# Fitting a minibinder to a dirigent-like protein

The surface to be covered belongs to a dirigent-like protein from Solirubrobacter. It is a stretch of β-strands that mixes hydrophobic and polar side chains, bordered by loops, some rich in proline and others carrying acidic residues. An 86-residue minibinder meets it with several strands and loops of its own.

Target sequence: MLNHTLRTVAAAAALALIPAASASAAGKTETLRFFSKTDQITHTHADGTVVTDLSTPPVAGDRLDIYASDFAGDHKRHAKKATASEHVVCLFTAASPEPDCTSHVALGGSLLVFHGDPAVVIGGAGKYLGATGRVVSNKTVGDSNDSDVVAKITLRASKSVR

Starting binder: MKKKKILILKINLMFKRVPFKIPIEELVKNKKPVFGIFNPETGKYVLLLTYDPETGKVKPEVFNEDGDLLNINLDGKFSTEIVEED

The two are predicted to dock like this:
């Protein structure tokens, strides 16, 4: 699908370019399959102090930030270049034995936001504005921090091309 | 010459696994929990994982604000494994 850019100003004020969105069938479901490779894990105390290793598990008030590169496919066969960038934020609180986690997946200029366990779509942008969905499979690759992830995404109802 | 035993605690965080490597000798010597979420306002744990050296197992426990043990299933949230390092 071609995006095309609209200009709102030919001269000084004028160069707002608006890509055309494609029309699609209402409620189309997509399956996203990623090999998710963990790049970095950061552990931060409530006071902002960064913990320098992962031999000390979090306490209440702490957060973990997990950065990953997602490659279309799975660990055995996947794209050579990352298809998405992923950032997971987990907050540990005294309110629950389970941390509060949100994942932000940036792909192709669009965004998907997942929350919780089981992970469900709570937001999106671009192609995924108004999308719903969930992670349906998450399998750790051996003893690594990496996983094969499958999500099913339902796009919002299509609209006219802009 | 003795191999060092390491407890690997993995915390499942949505579709991510975060490993923590804890020398078992430090847990036993210092009588420390593997992992705990302590609530300083109540003075009690919300969540506590304890290593038992006699059985070699980790016991997860969840507590309410009064310190009563709750019967809550934590299956799939944590995994522990003991490995030896040279």
């Amino acid at each position: 699908m071609l995006n095309h850019t609209l200009r709102t100003v030919a001269a000084a004020a004028a160069l707002a370019l608006i890509p055309a969105a494609s029309a699609s069938a209402a409620g189309k479901t997509e399956t996203l399959r990623f090999f998710s490779k963990t790049d970095q894990i950061t552990h931060t105390h409530a006071d902002g102090t960064v913990v320098t290793d992962l031999s000390t598990p979090p306490v209440a008030g702490d957060r973990l930030d997990i950065y990953a590169s997602d490659f279309a496919g799975d660990h055995k066969r996947h794209a050579k270049k990352a298809t998405a960038s992923e950032h997971v934020v987990c907050l540990f609180t005294a309110a629950s034995p389970e941390p509060d986690c949100t994942s932000h997946v940036a792909l192709g200029g669009s965004l998907l936001v997942f929350h919780g366990d089981p992970a469900v779509v709570i937001g999106g942008a671009g192609k995924y504005l108004g999308a719903t969905g969930r992670v349906v499979s998450n399998k750790t690759v051996g003893d690594s921090n990496d996983s094969d992830v499958v999500a099913k995404i339902t796009l919002r109802a299509s609209k006219s091309v802009r | 010459m003795k191999k060092k035993k390491i407890l690997i605690l993995k915390i499942n965080l949505m579709f991510k696994r975060v490993p923590f490597k804890i020398p078992i000798e430090e847990l036993v010597k210092n009588k420390k929990p593997v992992f705990g979420i302590f609530n300083p306002e109540t003075g009690k744990y919300v969540l506590l994982l304890t290593y038992d050296p006699e059985t070699g197992k980790v016991k997860p426990e969840v507590f309410n604000e009064d310190g009563d043990l709750l019967n809550i299933n934590l299956d799939g949230k944590f995994s522990t494994e003991i490995v030896e390092e040279d």

All structures and binding outcomes here are computed predictions, with no affinity measurements behind them. Each mutant is built from, and compared with, the template, meaning the best design up to that point. Substitutions are always in the binder.

## Strand 2 and the loop leading into it

P19K is likely a better binder than the starting design. In the binder's second strand, P19 only rests against target N145. Lysine forms a salt bridge with target D143 and a hydrogen bond to its backbone, so a long, positive side chain appears to suit this acidic loop. Binder K10 also pairs with D143, while binder K16 trades its salt bridge to target E86 for hydrogen bonds to T38 and the S36 backbone. P19K enters the template.

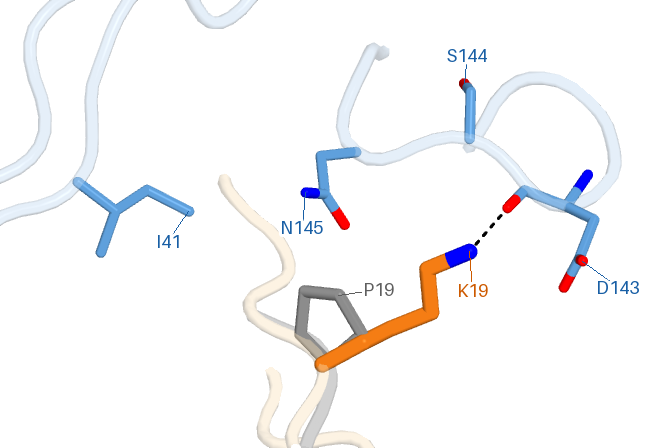
P19K near target D143, S144 and N145, with the old side chain gray, the new one orange and target residues blue. Each close-up shows one of several predicted models, with close polar atoms joined by dashes; a bond that most other predictions lack is treated as absent in the text.

The predicted effect of M14Y/F20L is severely detrimental, and the mutant is set aside. Binder M14, in the loop before strand 2, nestles among target residues including C101, S103, F114 and H115. Binder F20 lies against target L54, T56, P57, P58 and L64. The mutant has no reliable bound arrangement, and this pair alone cannot show which substitution is responsible.

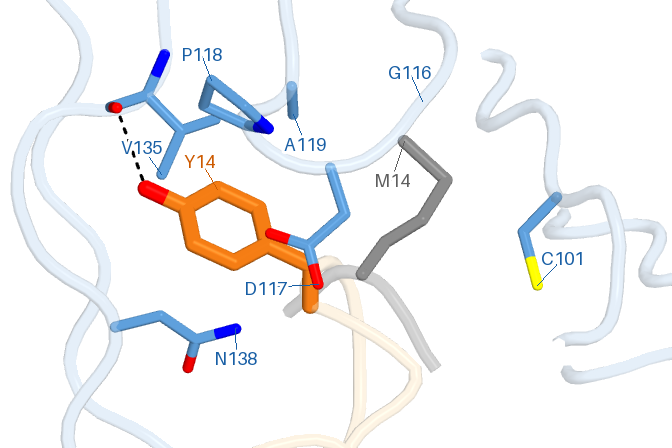
M14Y near target C101, G116, D117, A119 and N138.

For V18S, the model gives greatly impaired binding. Binder V18, in strand 2, sits on a hydrophobic patch formed by target I41, L64 and I66. With serine, the complex can no longer be placed with confidence. A small hydroxyl-bearing side chain probably covers these aliphatic groups poorly, so valine stays.

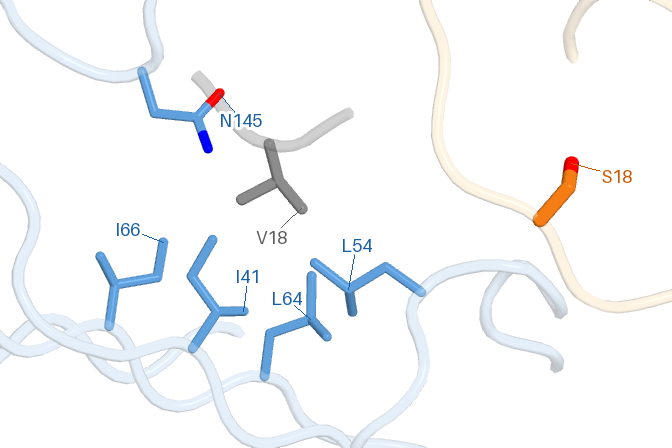
V18S, laid onto the template's pose, near target I41, L64 and I66.

With V18E, predicted binding weakens drastically, again without a dependable pose. Glutamate is longer than serine, but would bring a charge onto the same patch with nothing to compensate for the water it sheds. Together, the two discarded mutants suggest that position 18 needs a nonpolar side chain.

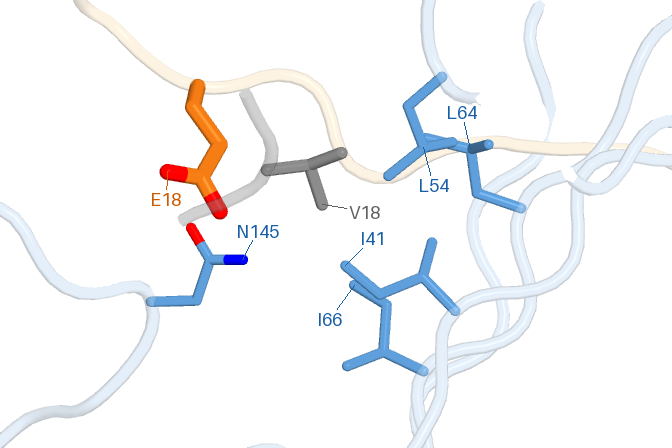
V18E, laid onto the template's pose, near target I41, L64 and I66.

Mutant F20L has sharply diminished predicted binding. The phenylalanine ring spans target L54, T56, P57, P58 and L64, whereas leucine reaches only S55. Binder L9 also loses target P57, and binder V18 loses L64. Hydrophobicity alone seems insufficient where a broad ring can lie against prolines, and F20 is retained. Since F20L is so damaging by itself, the earlier double mutant says little about M14Y.

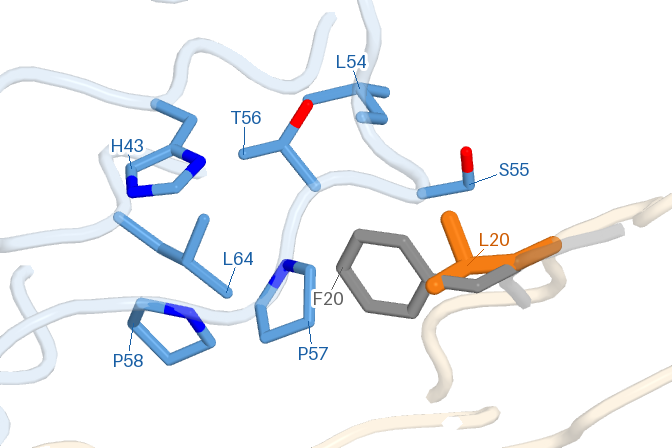
F20L near target L54, S55, T56, P57, P58 and L64.

## Strands 3 and 4 against the proline-rich loops

F35N is likely a poorer binder than the template. From strand 3, binder F35 covers target P57, P58 and F92, while asparagine only grazes P58 and V59. Binder I37 shifts too, leaving target V59 and A60 and meeting P97. A short amide presumably cannot replace a ring on this nonpolar surface, and it is not kept.

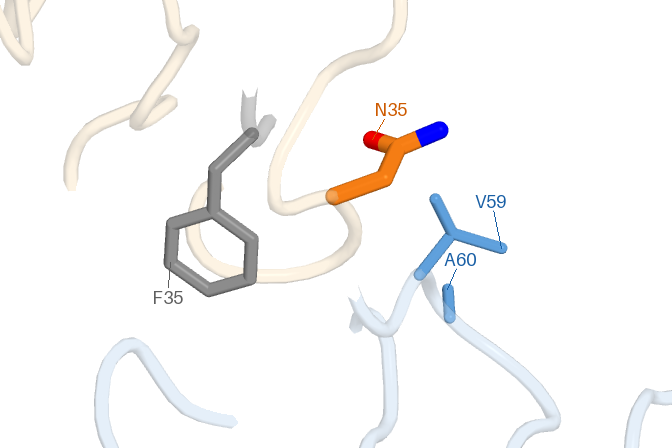
F35N, with the old binder laid onto the new pose, near target V59 and A60.

The computed effect of F35Y/L47M is strongly unfavorable, leaving the template unchanged. Tyrosine adds a hydroxyl to the ring that faces target P57, P58 and F92. In strand 4, methionine replaces a branched leucine that touches target P97. Both changes look conservative, yet no credible complex emerges, so there are no new contacts to explain the loss or divide the blame.

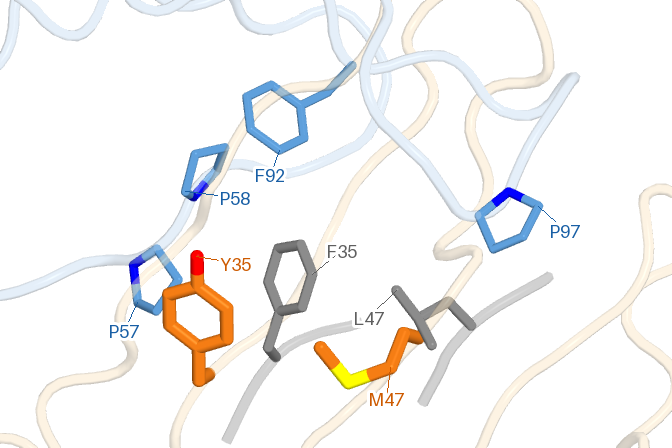
F35Y/L47M, laid onto the template's pose, near target P57, P58, F92 and P97.

The model reports impaired binding for L47F. Phenylalanine still touches target P97, but binder V62 loses that proline, binder I37 loses target A60, and binder L13 loses target I66. The ring gains no new partner and may fit less well among its neighbors. Leucine remains.

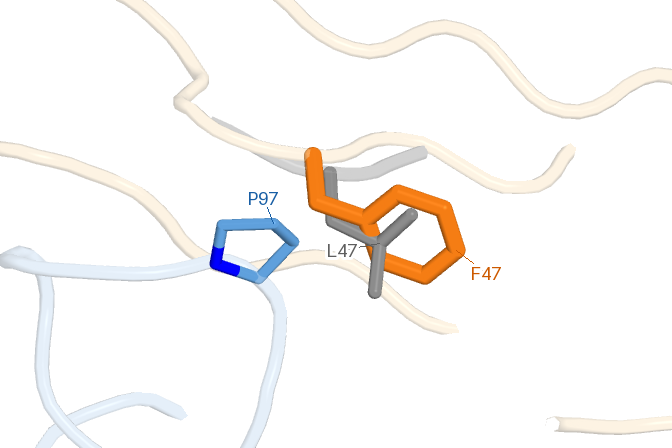
L47F beside target P97.

With K21L/V46Y, predicted binding weakens, and neither substitution is adopted. Binder position 21 keeps its backbone-to-backbone hydrogen bond with target L54, a bond that needs no particular side chain. In strand 4, binder V46 touches target A94, S96 and P97. Tyrosine adds contact with A95 and a hydrogen bond to the A94 backbone, but binder I37 leaves target V59 and A60, and L13 leaves target I66. These losses may outweigh the local gain, though the pair cannot identify their cause.

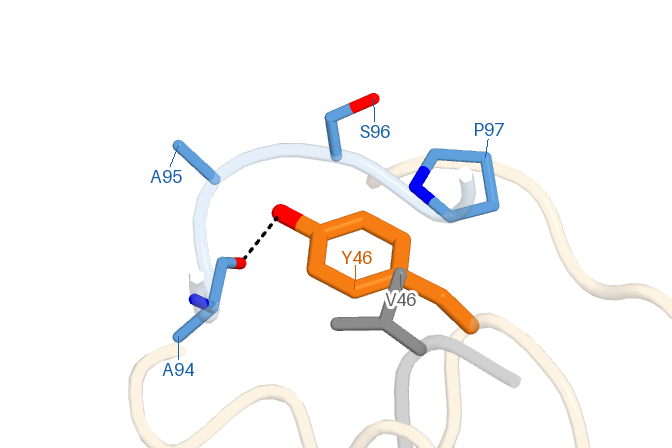
V46Y near target A94, A95, S96 and P97.

## Acidic loops and the contacts beside them

Mutant K10E has diminished predicted binding. Binder K10, in strand 1, forms a salt bridge with target D143, whereas glutamate finds no lasting partner. An unfavorable approach of binder E81 to D143 also disappears, but this does not rescue the mutant. Losing the positive charge beside an acidic loop is the likely cost, and lysine is retained.

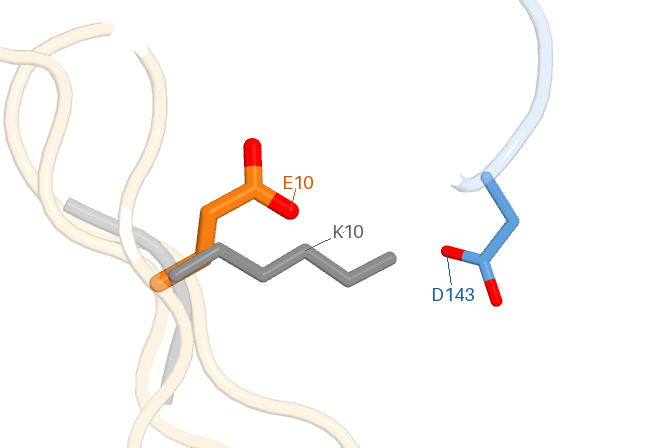
K10E near target D143.

N12K/F35Y is likely a better binder than the template. Binder N12, in strand 1, has no steady partner, but lysine forms a salt bridge with target D117. Y35 keeps the contacts that phenylalanine made with target P57, P58 and F92, and binder K16 regains target E86. The new charge pair is a plausible source of the gain, although neither substitution is isolated. Tyrosine is evidently tolerated here, which casts suspicion on L47M in the earlier pair without proving it harmful alone. Both N12K and F35Y join the template.

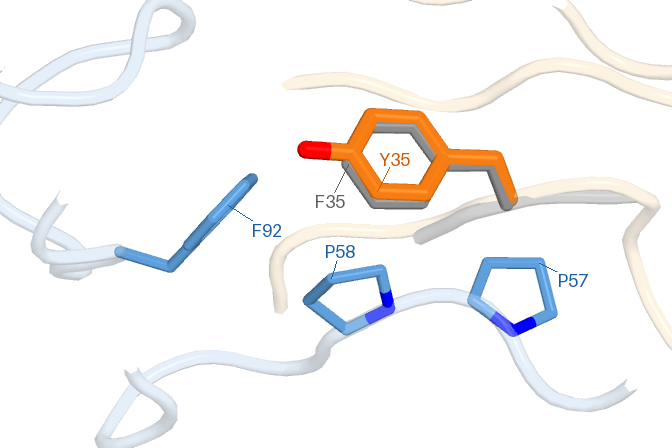
F35Y near target P57, P58 and F92.

The predicted effect of F20V/N39H is very detrimental, with no trustworthy pose, and the pair is dropped. Valine removes the binder ring that lies along the target's L54 to P58 loop and against L64. Histidine replaces binder N39, which touches target A94 from strand 3. After the result with leucine, the still smaller valine is the natural suspect, but the part played by N39H is unknown.

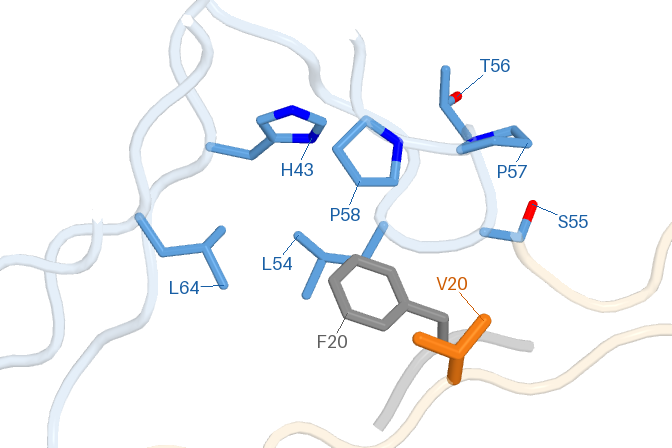
F20V near target L54, T56, P57, P58 and L64.

For M14R, the model gives greatly impaired binding. Methionine fits among target C101, T102, S103, F114, H115 and G116. Arginine keeps the backbone hydrogen bond to target N138, but its side chain lies against G116 and D117 and abandons the rest. The charged group probably cannot occupy this largely uncharged recess, and being near an aspartate does not compensate. M14 stays.

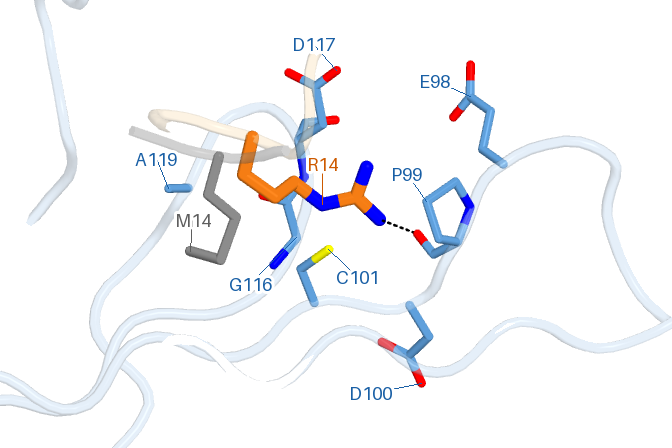
M14R near target C101, G116, D117 and A119.

With K19R, predicted binding holds steady. Arginine still touches target D143 and hydrogen-bonds to its backbone, although the salt bridge is gone. Binder K16 also exchanges target E86 for hydrogen bonds to T38 and the N145 backbone. Either long, basic side chain seems acceptable at position 19, and the template keeps lysine.

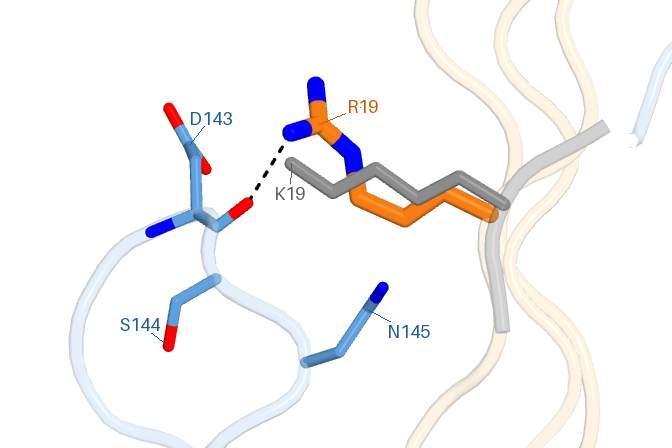
K19R near target D143, S144 and N145.

## The target's strands and the loop around P97

Mutant K16H has enhanced predicted binding. At the start of binder strand 2, K16 hydrogen-bonds to target S36, touches I66 and forms a salt bridge with E86. Histidine hydrogen-bonds to S36, T38 and E86 together while staying against I66. Lysine has tended to alternate between T38 and E86, so a compact ring that can donate and accept hydrogen bonds may match the site better. Binder K12 also gains hydrogen bonds to target N138, T140 and S147, while binder M14 and F15 lose some contacts. K16H is carried forward.

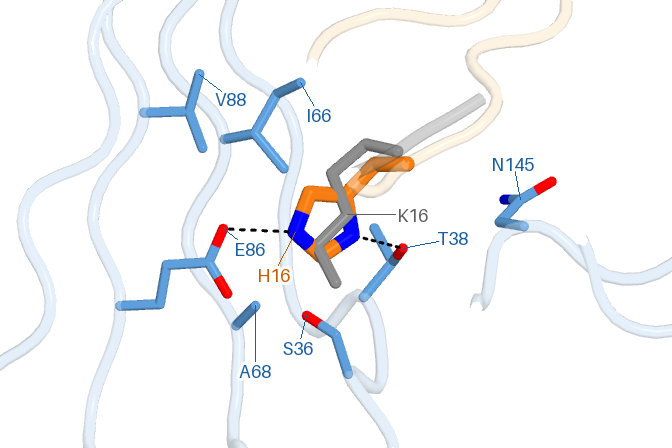
K16H near target S36, T38, I66 and E86.

V46Y, now on its own, is likely a poorer binder than the template. Tyrosine again hydrogen-bonds to the backbone of target A94 and lies against A95, S96 and P97. Farther away, binder L9 and Y35 lose target P57, and binder L13 loses target I66. The bulky ring may shift the binder enough to loosen these contacts, which would also fit K21L/V46Y. Valine is kept.

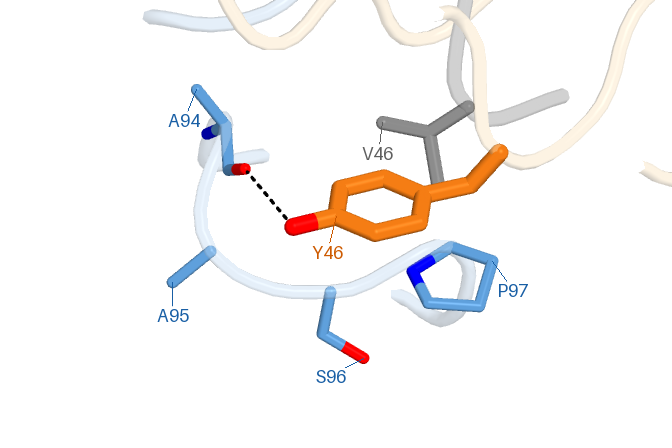
V46Y near target A94, A95, S96 and P97.

The predicted effect of F15M is neutral. In the binder loop, F15 touches target F34, E86, F114, A119, V135 and V149. Methionine retains only V149 and the backbone hydrogen bond to S147, while binder M14 regains target T102. The contacts do not explain why so much packing can be lost at so little cost. With no gain, F15 remains.

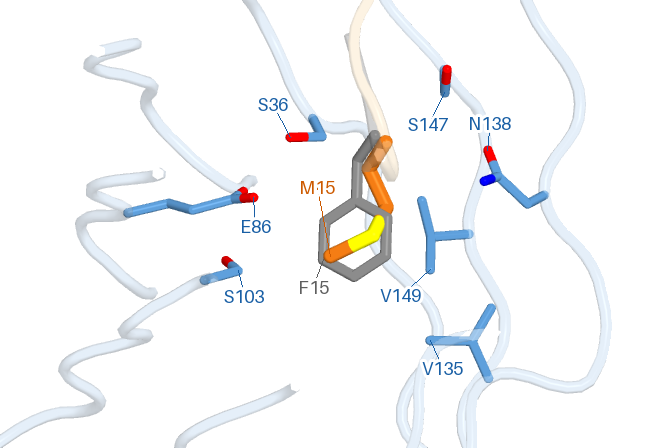
F15M near target E86, V135, S147 and V149.

## The resulting complex

The best design carries N12K/K16H/P19K/F35Y. It is predicted to bind far better than the starting design, and its interface is modelled with confidence.

Final binder: MKKKKILILKIKLMFHRVKFKIPIEELVKNKKPVYGIFNPETGKYVLLLTYDPETGKVKPEVFNEDGDLLNINLDGKFSTEIVEED

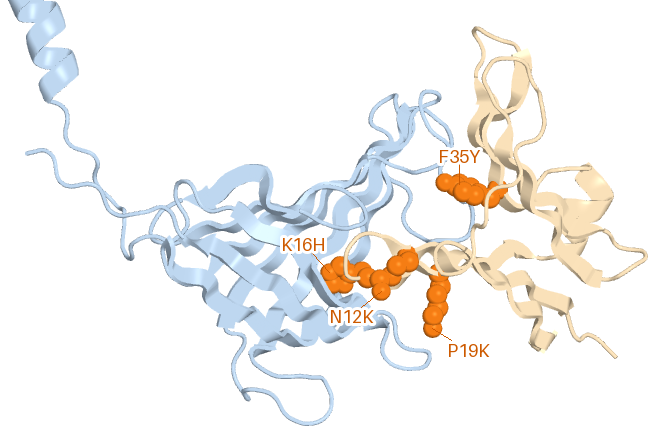
The final complex, with the target pale blue, the binder pale orange and side chains that differ from the start as orange spheres.

## What this target wants from a binder

The predictions favor a hydrophobic foundation at binder positions 14, 18 and 20: methionine in the recess by target C101 and F114, valine on the I41 and I66 patch, and phenylalanine against P57, P58 and L64. Position 35 favors an aromatic ring over target P57, P58 and F92. Position 15 accepts either phenylalanine or methionine.

Around this foundation, the models prefer lysine at binder position 10 and lysine or arginine at 19, near target D143, and histidine at 16 to link target S36, T38 and E86. Lysine at 12 finds polar partners, though its benefit is seen only together with F35Y.

The predictions argue against polar or charged residues at 18, arginine at 14, smaller aliphatic residues at 20, asparagine at 35 and an acid at 10. They also disfavor aromatic rings at 46 and 47, where valine and leucine suit the loop around target P97, and where extra bulk comes with lost contacts elsewhere in the interface.